# Side-chain requirements of a minibinder against an iron-sulfur cluster biosynthesis family protein

A surface that mixes aromatic rings, carboxylates and exposed backbone poses a chemical problem: a binder must cover the nonpolar groups without stripping water from polar groups that it cannot pair. The site considered here, on an iron-sulfur cluster biosynthesis family protein from Companilactobacillus, presents this mixture across several loops, a short helix and nearby strands.

Target sequence: MKLNIKPQAKEYLANKIPTKSNLLLTTTDGANNYANNSATCALVYSFQLIIINKPDSKFSIAVDNNAGYQIWMNPAEEYLFNDGLNLDFSHGSLVLSDNGGVMDSAVPVIDWRNLVK

Starting sequence of the 69-residue minibinder: SFSPEEEEEMDELREEILRLLDILESKGYASDEFINHARRRVEEKLIRSPSMLARIVRNLMKLIIENAQ

Modelled complex:
Amino acid sequence: MKLNIKPQAKEYLANKIPTKSNLLLTTTDGANNYANNSATCALVYSFQLIIINKPDSKFSIAVDNNAGYQIWMNPAEEYLFNDGLNLDFSHGSLVLSDNGGVMDSAVPVIDWRNLVK
Amino acid sequence: SFSPEEEEEMDELREEILRLLDILESKGYASDEFINHARRRVEEKLIRSPSMLARIVRNLMKLIIENAQ
């Protein structure tokens, strides 16, 4: 699995977190331990980037990238992604897309490093 | 919101996804966790994108084919 991180997205992430940070790429729908209950308008489907300190054994797929982050995915969520993953930054938000098109135009970066749970 | 035609397309794709999940489960090609979470997403209509549903059909078919070799 490979994620191409565009220059503006690299810049955005570099301002939020150090390079080599551990990240999870996952859904927001409560199918895993990192549910995001941001109630929202009629959205398509939602993804998030999670900053962690502690490895999560459910997230065993390494996502190679061009920005030096340690990114992981859950094998149970792999079917949601096509080849050709891109992360861009546009109109103040991260935009996740693949060869099938835009998947989420407003991907949040959520910091779990200091959460009690 | 979606047109009636788009809602019908999404429902047809959801039915196809459920059929593919049944195959994966019966063949033992995916874990119970994978099957249960994917089935929940489809049955609860959490995915409201024709393009996302279509890619899921394609990716599940690919998974079946890869495991059948």

All structures and effects on binding are computational predictions rather than measurements. Each candidate is made from, and compared with, the baseline, meaning the best design up to that point. Replacements are always in the binder.

## Helix 2, the following loop and the supporting scaffold

The first candidate carries Arg40Ala, at a helix 2 position that makes no persistent contact with the target. The Arg40Ala variant is predicted to keep its affinity. Alanine makes no contact either, suggesting that this side chain contributes little in the starting pose. The replacement is not retained.

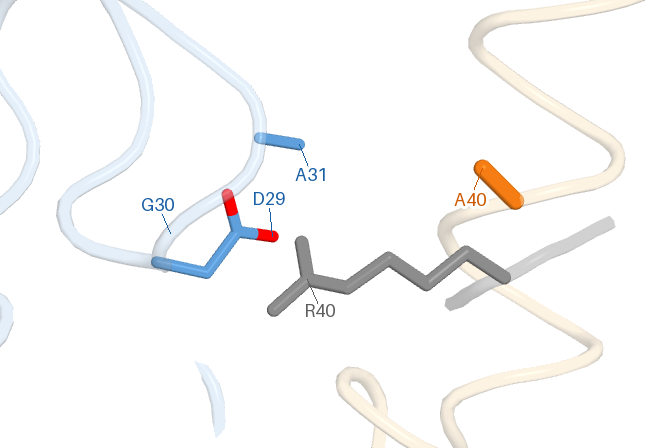
Arg40Ala, with the old side chain in gray, the new one in orange, and target Asp29, Gly30 and Ala31 in blue. Here and below, any dashes link polar atoms that lie close in one sampled model; the description keeps to bonds found in a majority of the models.

Leu46Trp enlarges a loop residue that rests against target Asp29. Compared with the baseline, it is predicted to reduce affinity for the target. No reliable bound arrangement emerges, possibly because the indole is too bulky for this position, and leucine stays.

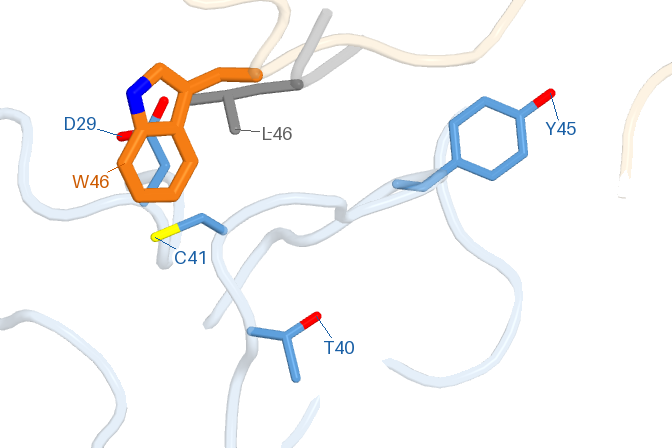
Leu46Trp beside target Asp29, Thr40, Cys41 and Tyr45.

Phe34Ile replaces a helix 2 ring that lies against target Ala76 and Tyr79. Following this replacement, predicted binding is enhanced. Isoleucine keeps the Tyr79 contact, binder Glu33 and His37 now meet target Ala76, and binder Arg55 gains a hydrogen bond to the backbone of target Gly101. Although binder Met52 and Asn59 give up some contacts, the smaller side chain may let helix 2 settle closer to the target. Phe34Ile enters the baseline.

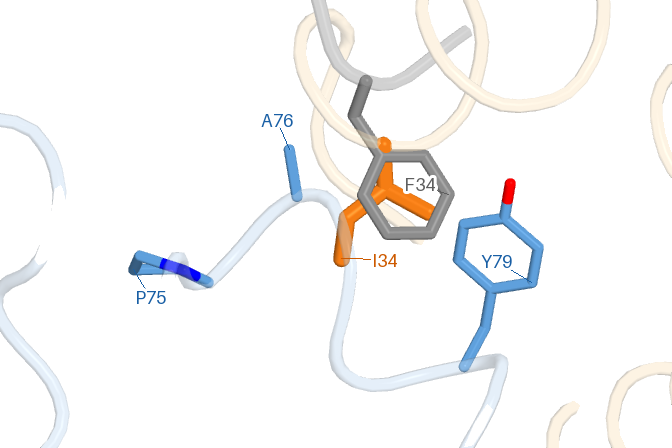
Phe34Ile beside target Pro75, Ala76 and Tyr79.

Glu8Ala removes a helix 1 carboxylate that has no lasting partner on the target. In the prediction, it appears to be neutral. Alanine likewise lies away from the interface, which probably explains the result, and the baseline is unchanged.

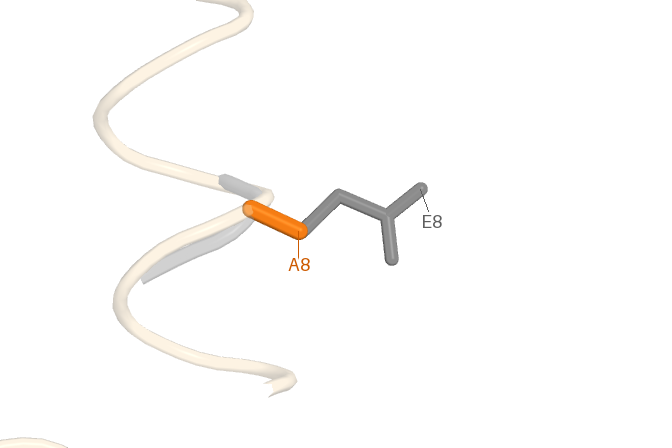
Glu8Ala, with the old binder laid onto the new pose and no target residue near enough to draw.

Arg41Val replaces a helix 2 arginine that forms a salt bridge with target Asp29, hydrogen-bonds to Thr27 and lies against Thr27 and Ala31. The candidate is modelled as a likely better binder than the baseline. Valine meets the ring of target Tyr45, binder His37 gains contact with target Tyr79, and binder Arg40 takes over the salt bridge. The benefit plausibly comes from adding a compact nonpolar contact while the carboxylate remains paired. Arg41Val is carried forward.

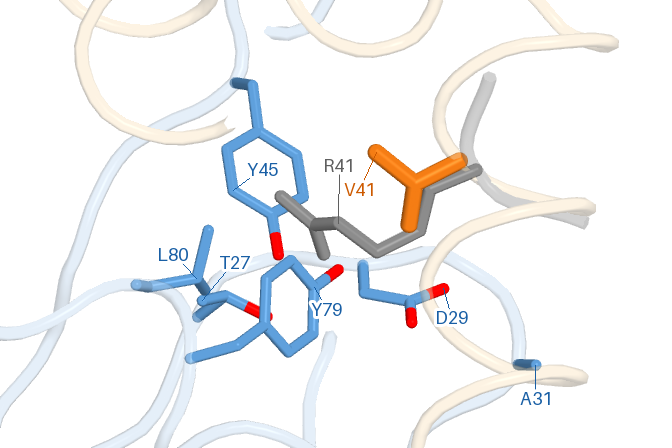
Arg41Val among target Thr27, Asp29, Ala31, Tyr45, Tyr79 and Leu80.

## The contact faces of helices 2 and 3 and their connection

Arg55Tyr alters a helix 3 residue that pairs with target Asp98, hydrogen-bonds to Asn82 and lies along Gly100 and Met103. The Arg55Tyr variant is predicted to lose much of its affinity and is set aside. It cannot be placed on the target with confidence. A likely cause is that tyrosine has neither the positive charge nor the flexible reach of arginine.

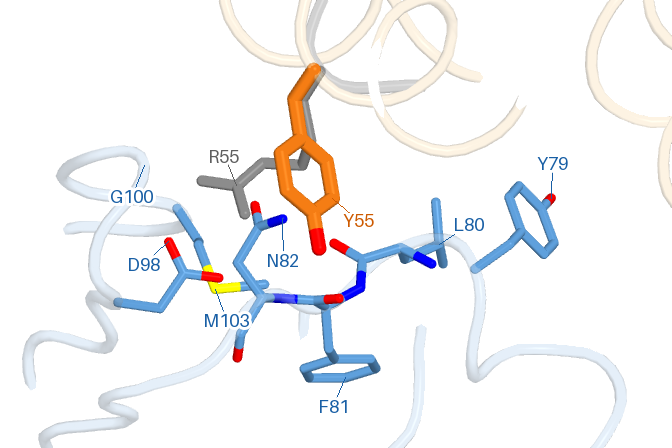
Arg55Tyr laid onto the earlier design's pose, near target Asn82, Asp98, Gly100 and Met103.

His37Asp and Asn67Ala are introduced together. Binder His37 hydrogen-bonds to target Asp29 and Tyr79 and contacts Ala76, Glu77 and Tyr79, whereas binder Asn67 has no regular partner. Relative to the baseline, the pair is predicted to reduce affinity greatly and is discarded. The bound pose is uncertain. A carboxylate near target Asp29 and Glu77 would probably be repelled, although this candidate alone cannot separate the replacements.

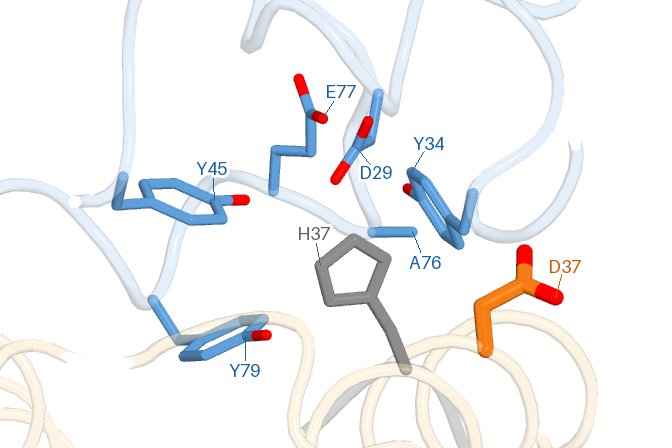
His37Asp near target Asp29, Tyr45, Ala76, Glu77 and Tyr79.

The next candidate combines Asn67Ala with Leu46Ile, at the loop position that now touches target Tyr45. Following these replacements, modelled binding is enhanced. Binder Ile46 lies against target Leu43 and Val44, and its backbone hydrogen-bonds to the backbone of Leu43 and Tyr45. Binder Lys45 gains a hydrogen bond to the backbone of target Thr28, while binder His37 bonds to target Thr27 and contacts Asp29. Beta-branched residues favor extended conformations, which may help the loop pair with the target, but neither replacement is isolated here. Both join the baseline.

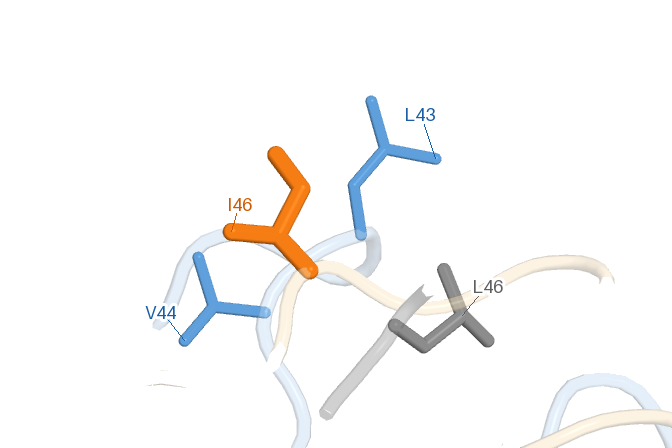
Leu46Ile beside target Leu43 and Val44, with the old binder laid onto the new pose.

His37Phe replaces an imidazole that now hydrogen-bonds to target Thr27, Glu77 and Tyr79 and also touches Asp29 and Tyr45. In the prediction, it appears to compromise binding severely. No dependable pose is obtained, and histidine stays. A phenyl ring cannot reproduce those hydrogen bonds, so aromatic character alone seems insufficient.

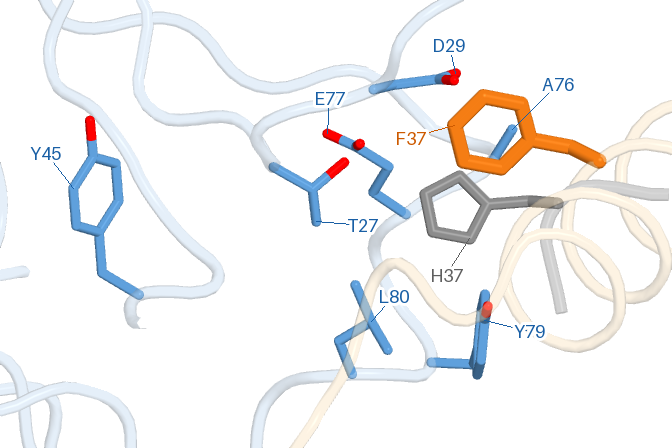
His37Phe among target Thr27, Asp29, Tyr45, Glu77 and Tyr79.

Val41Ala shortens the side chain against target Tyr45, and the accompanying Ile65Glu adds charge at a helix 3 position outside the interface. This candidate is expected to be a far poorer binder than the baseline and is dropped. Alanine only grazes target Tyr45 and Tyr79, and glutamate finds no target partner. The hydrogen bonds from binder His37 to target Thr27 and from binder Lys45 to target Thr28 disappear. Looser packing at position 41 may be responsible, but an effect of Glu65 on the binder's fold cannot be excluded.

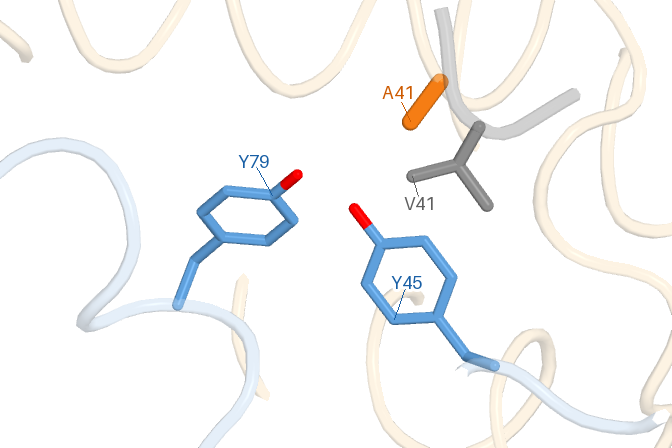
Val41Ala beside target Tyr45 and Tyr79.

## The surface around target Tyr45

Glu44Gly and Arg48Phe alter, respectively, a helix 2 residue that brushes target Leu43 and a loop residue that contacts target Val44. The double variant is predicted to keep its affinity. Glycine makes no sustained contact, while phenylalanine reaches target Ser46, Phe47 and Leu80. However, binder Val41 leaves target Tyr45, and binder Lys45 loses its bond to target Thr28. Gains and losses may cancel, and neither replacement is kept.

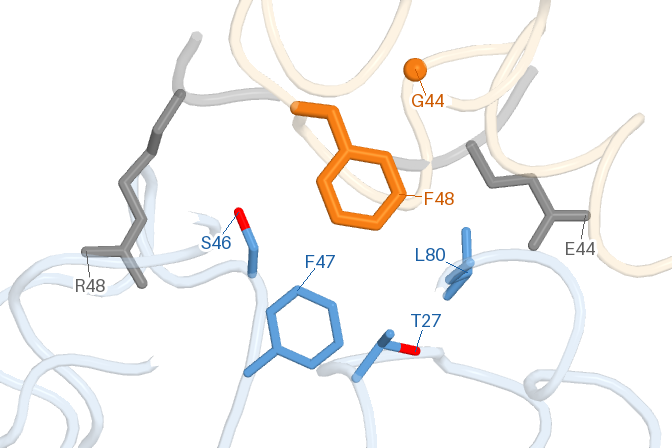
Arg48Phe and Glu44Gly with target Thr27, Ser46, Phe47 and Leu80, the old binder laid onto the new pose.

Val41Leu lengthens the side chain that meets target Tyr45. Compared with the baseline, it is predicted to reduce affinity sharply. Leucine contacts target Asp29 and Leu80 instead, and binder His37 and Lys45 lose their respective bonds to target Thr27 and Thr28. Shape therefore seems to matter beyond hydrophobicity, with a longer side chain disturbing the neighboring polar contacts. Valine is retained.

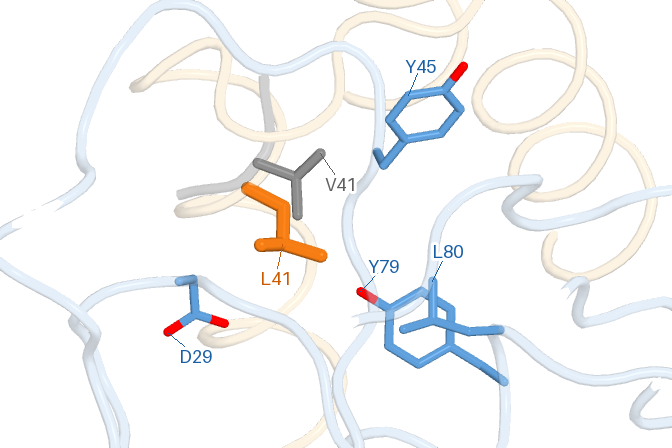
Val41Leu among target Asp29, Tyr45, Tyr79 and Leu80.

Ile46Leu restores the original residue where the binder loop pairs with the backbone of target Leu43 and Tyr45, leaving binder Ala67 in place. Following this reversion, predicted binding is reduced. Leucine makes only glancing contact with those target residues, and binder His37 loses its hydrogen bonds to target Thr27 and Glu77. This comparison isolates position 46 and supports isoleucine as a source of the earlier joint gain, probably through backbone pairing. Isoleucine stays.

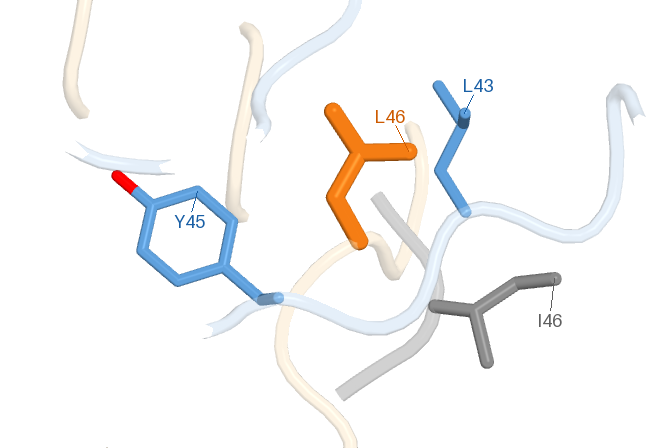
Ile46Leu beside target Leu43 and Tyr45, with the old binder laid onto the new pose.

## The surroundings of target Asp29, Tyr79 and Asp98

Arg40Met and Arg55Gln each remove a positive charge. Binder Arg40 pairs with target Asp29, while binder Arg55 pairs with target Asp98, bonds to the backbone of Leu80 and Gly101, and rests on Met103. In the prediction, the combination appears to compromise binding severely, and it is not adopted. No well-defined pose results. Loss of either salt bridge could contribute.

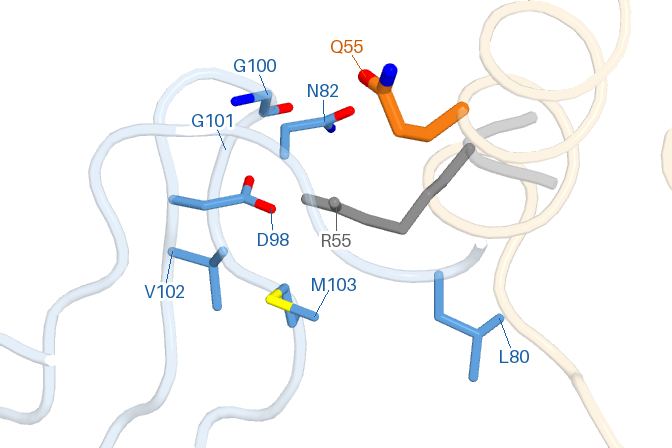
Arg55Gln in the double variant, laid onto the earlier design's pose near target Leu80, Asp98, Gly101 and Met103.

Ala38Val enlarges a helix 2 methyl group that sits against target Tyr79. The candidate is modelled as a much poorer binder than the baseline. Its placement is unresolved, but a reasonable inference is that the helix passes too close to the tyrosine to admit a branched side chain. Valine is also less favorable in helices. Alanine remains.

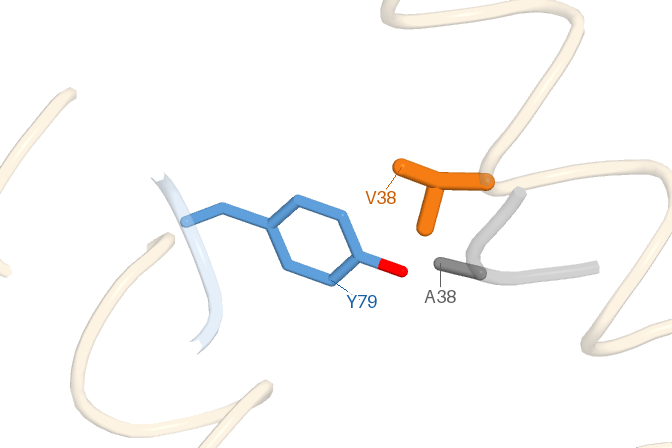
Ala38Val beside target Tyr79.

Arg55Gln is next made alone, changing the partner of target Asp98 while preserving binder Arg40. The Arg55Gln variant is predicted to lose much of its affinity and is rejected. Its pose is again uncertain, so this replacement is sufficient for a large loss without Arg40Met. Glutamine can donate hydrogen bonds but is shorter than arginine and, like tyrosine, neutral, which suggests a need for charge and reach.

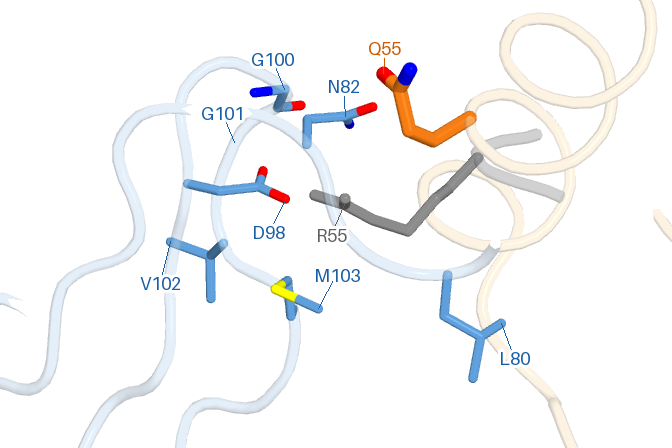
Arg55Gln alone, laid onto the earlier design's pose near target Leu80, Asn82, Asp98, Gly101 and Met103.

Arg40Ile places a nonpolar residue at the position that forms a salt bridge with target Asp29. Against the baseline, it is predicted to reduce affinity greatly, and arginine stays. Isoleucine does not engage the target, and binder His37 exchanges its hydrogen bond to target Thr27 for one to Asp29. The contrast with the neutral Arg40Ala probably reflects context: binder Arg41 then paired with target Asp29, a role that passes to Arg40 after Arg41Val. The difference between alanine and isoleucine may also contribute.

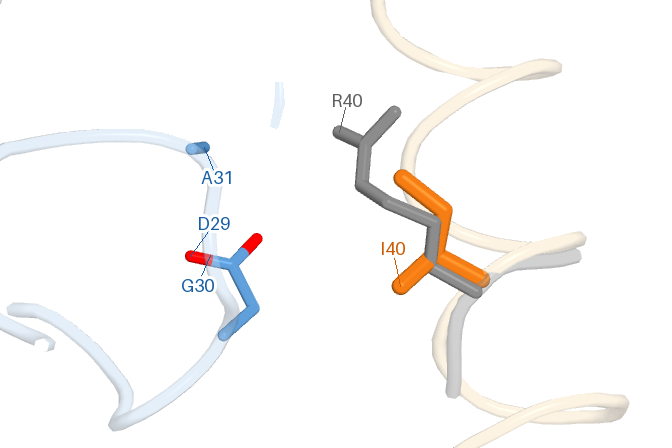
Arg40Ile near target Asp29, Gly30 and Ala31.

Arg48Tyr puts a phenol at the loop position that contacts target Val44. Following this replacement, computed binding is reduced, and the baseline stands. Tyrosine hydrogen-bonds to target Asp29 and lies against Asp29 and Tyr45, but binder Val41 loses target Tyr45 and binder His37 loses target Thr27 and Asp29. The neutral candidate containing Arg48Phe preserves the Thr27 bond, so its disruption may help explain the difference.

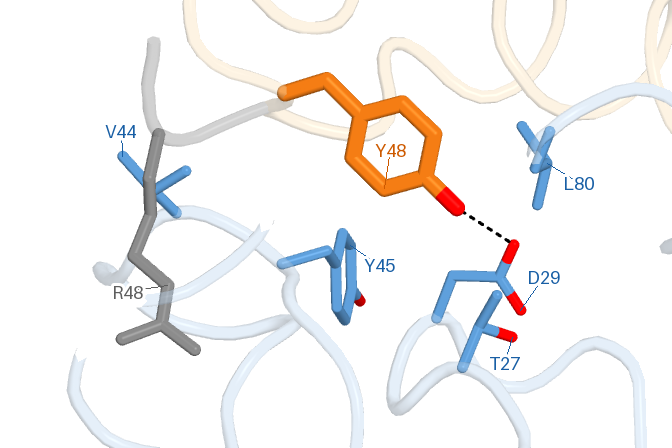
Arg48Tyr with target Thr27, Asp29, Val44, Tyr45 and Leu80, the old binder laid onto the new pose.

## The assembled interface

The best design carries Phe34Ile, Arg41Val, Leu46Ile and Asn67Ala. It is predicted to bind far better than the starting design, and its interface is modelled with confidence.

Final sequence: SFSPEEEEEMDELREEILRLLDILESKGYASDEIINHARRVVEEKIIRSPSMLARIVRNLMKLIIEAAQ

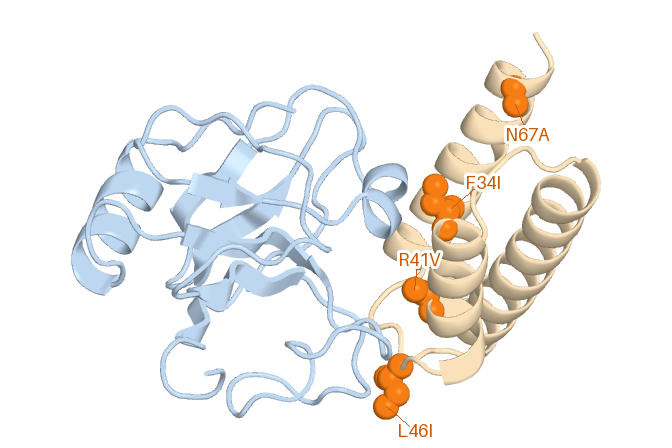
The whole final complex, with the target in pale blue, the binder in pale orange and the side chains that differ from the start as orange spheres.

The predictions favor compact nonpolar side chains on binder helix 2: isoleucine at 34 and alanine at 38 against target Tyr79, and valine at 41 against target Tyr45. In the binder loop they favor isoleucine at 46, with backbone hydrogen bonds to target Leu43 and Tyr45. Binder Ile47, Met52, Ile56, Asn59 and Leu60 also line the interface, although their preferences are untested.

The favored polar residues are histidine at binder position 37, bonded to target Thr27, Glu77 and Tyr79, arginine at 55 for target Asp98 and the nearby backbone, and arginine at 40 for target Asp29 once position 41 is valine.

The predictions argue against removing these charges, exchanging the histidine for an acidic or purely nonpolar residue, and adding bulk at binder positions 38, 41 or 46. New aromatic contacts at position 48 bring no predicted gain in the candidates examined, where they come at the expense of existing ones. Overall, the site appears to favor closely fitted packing that leaves its polar groups paired.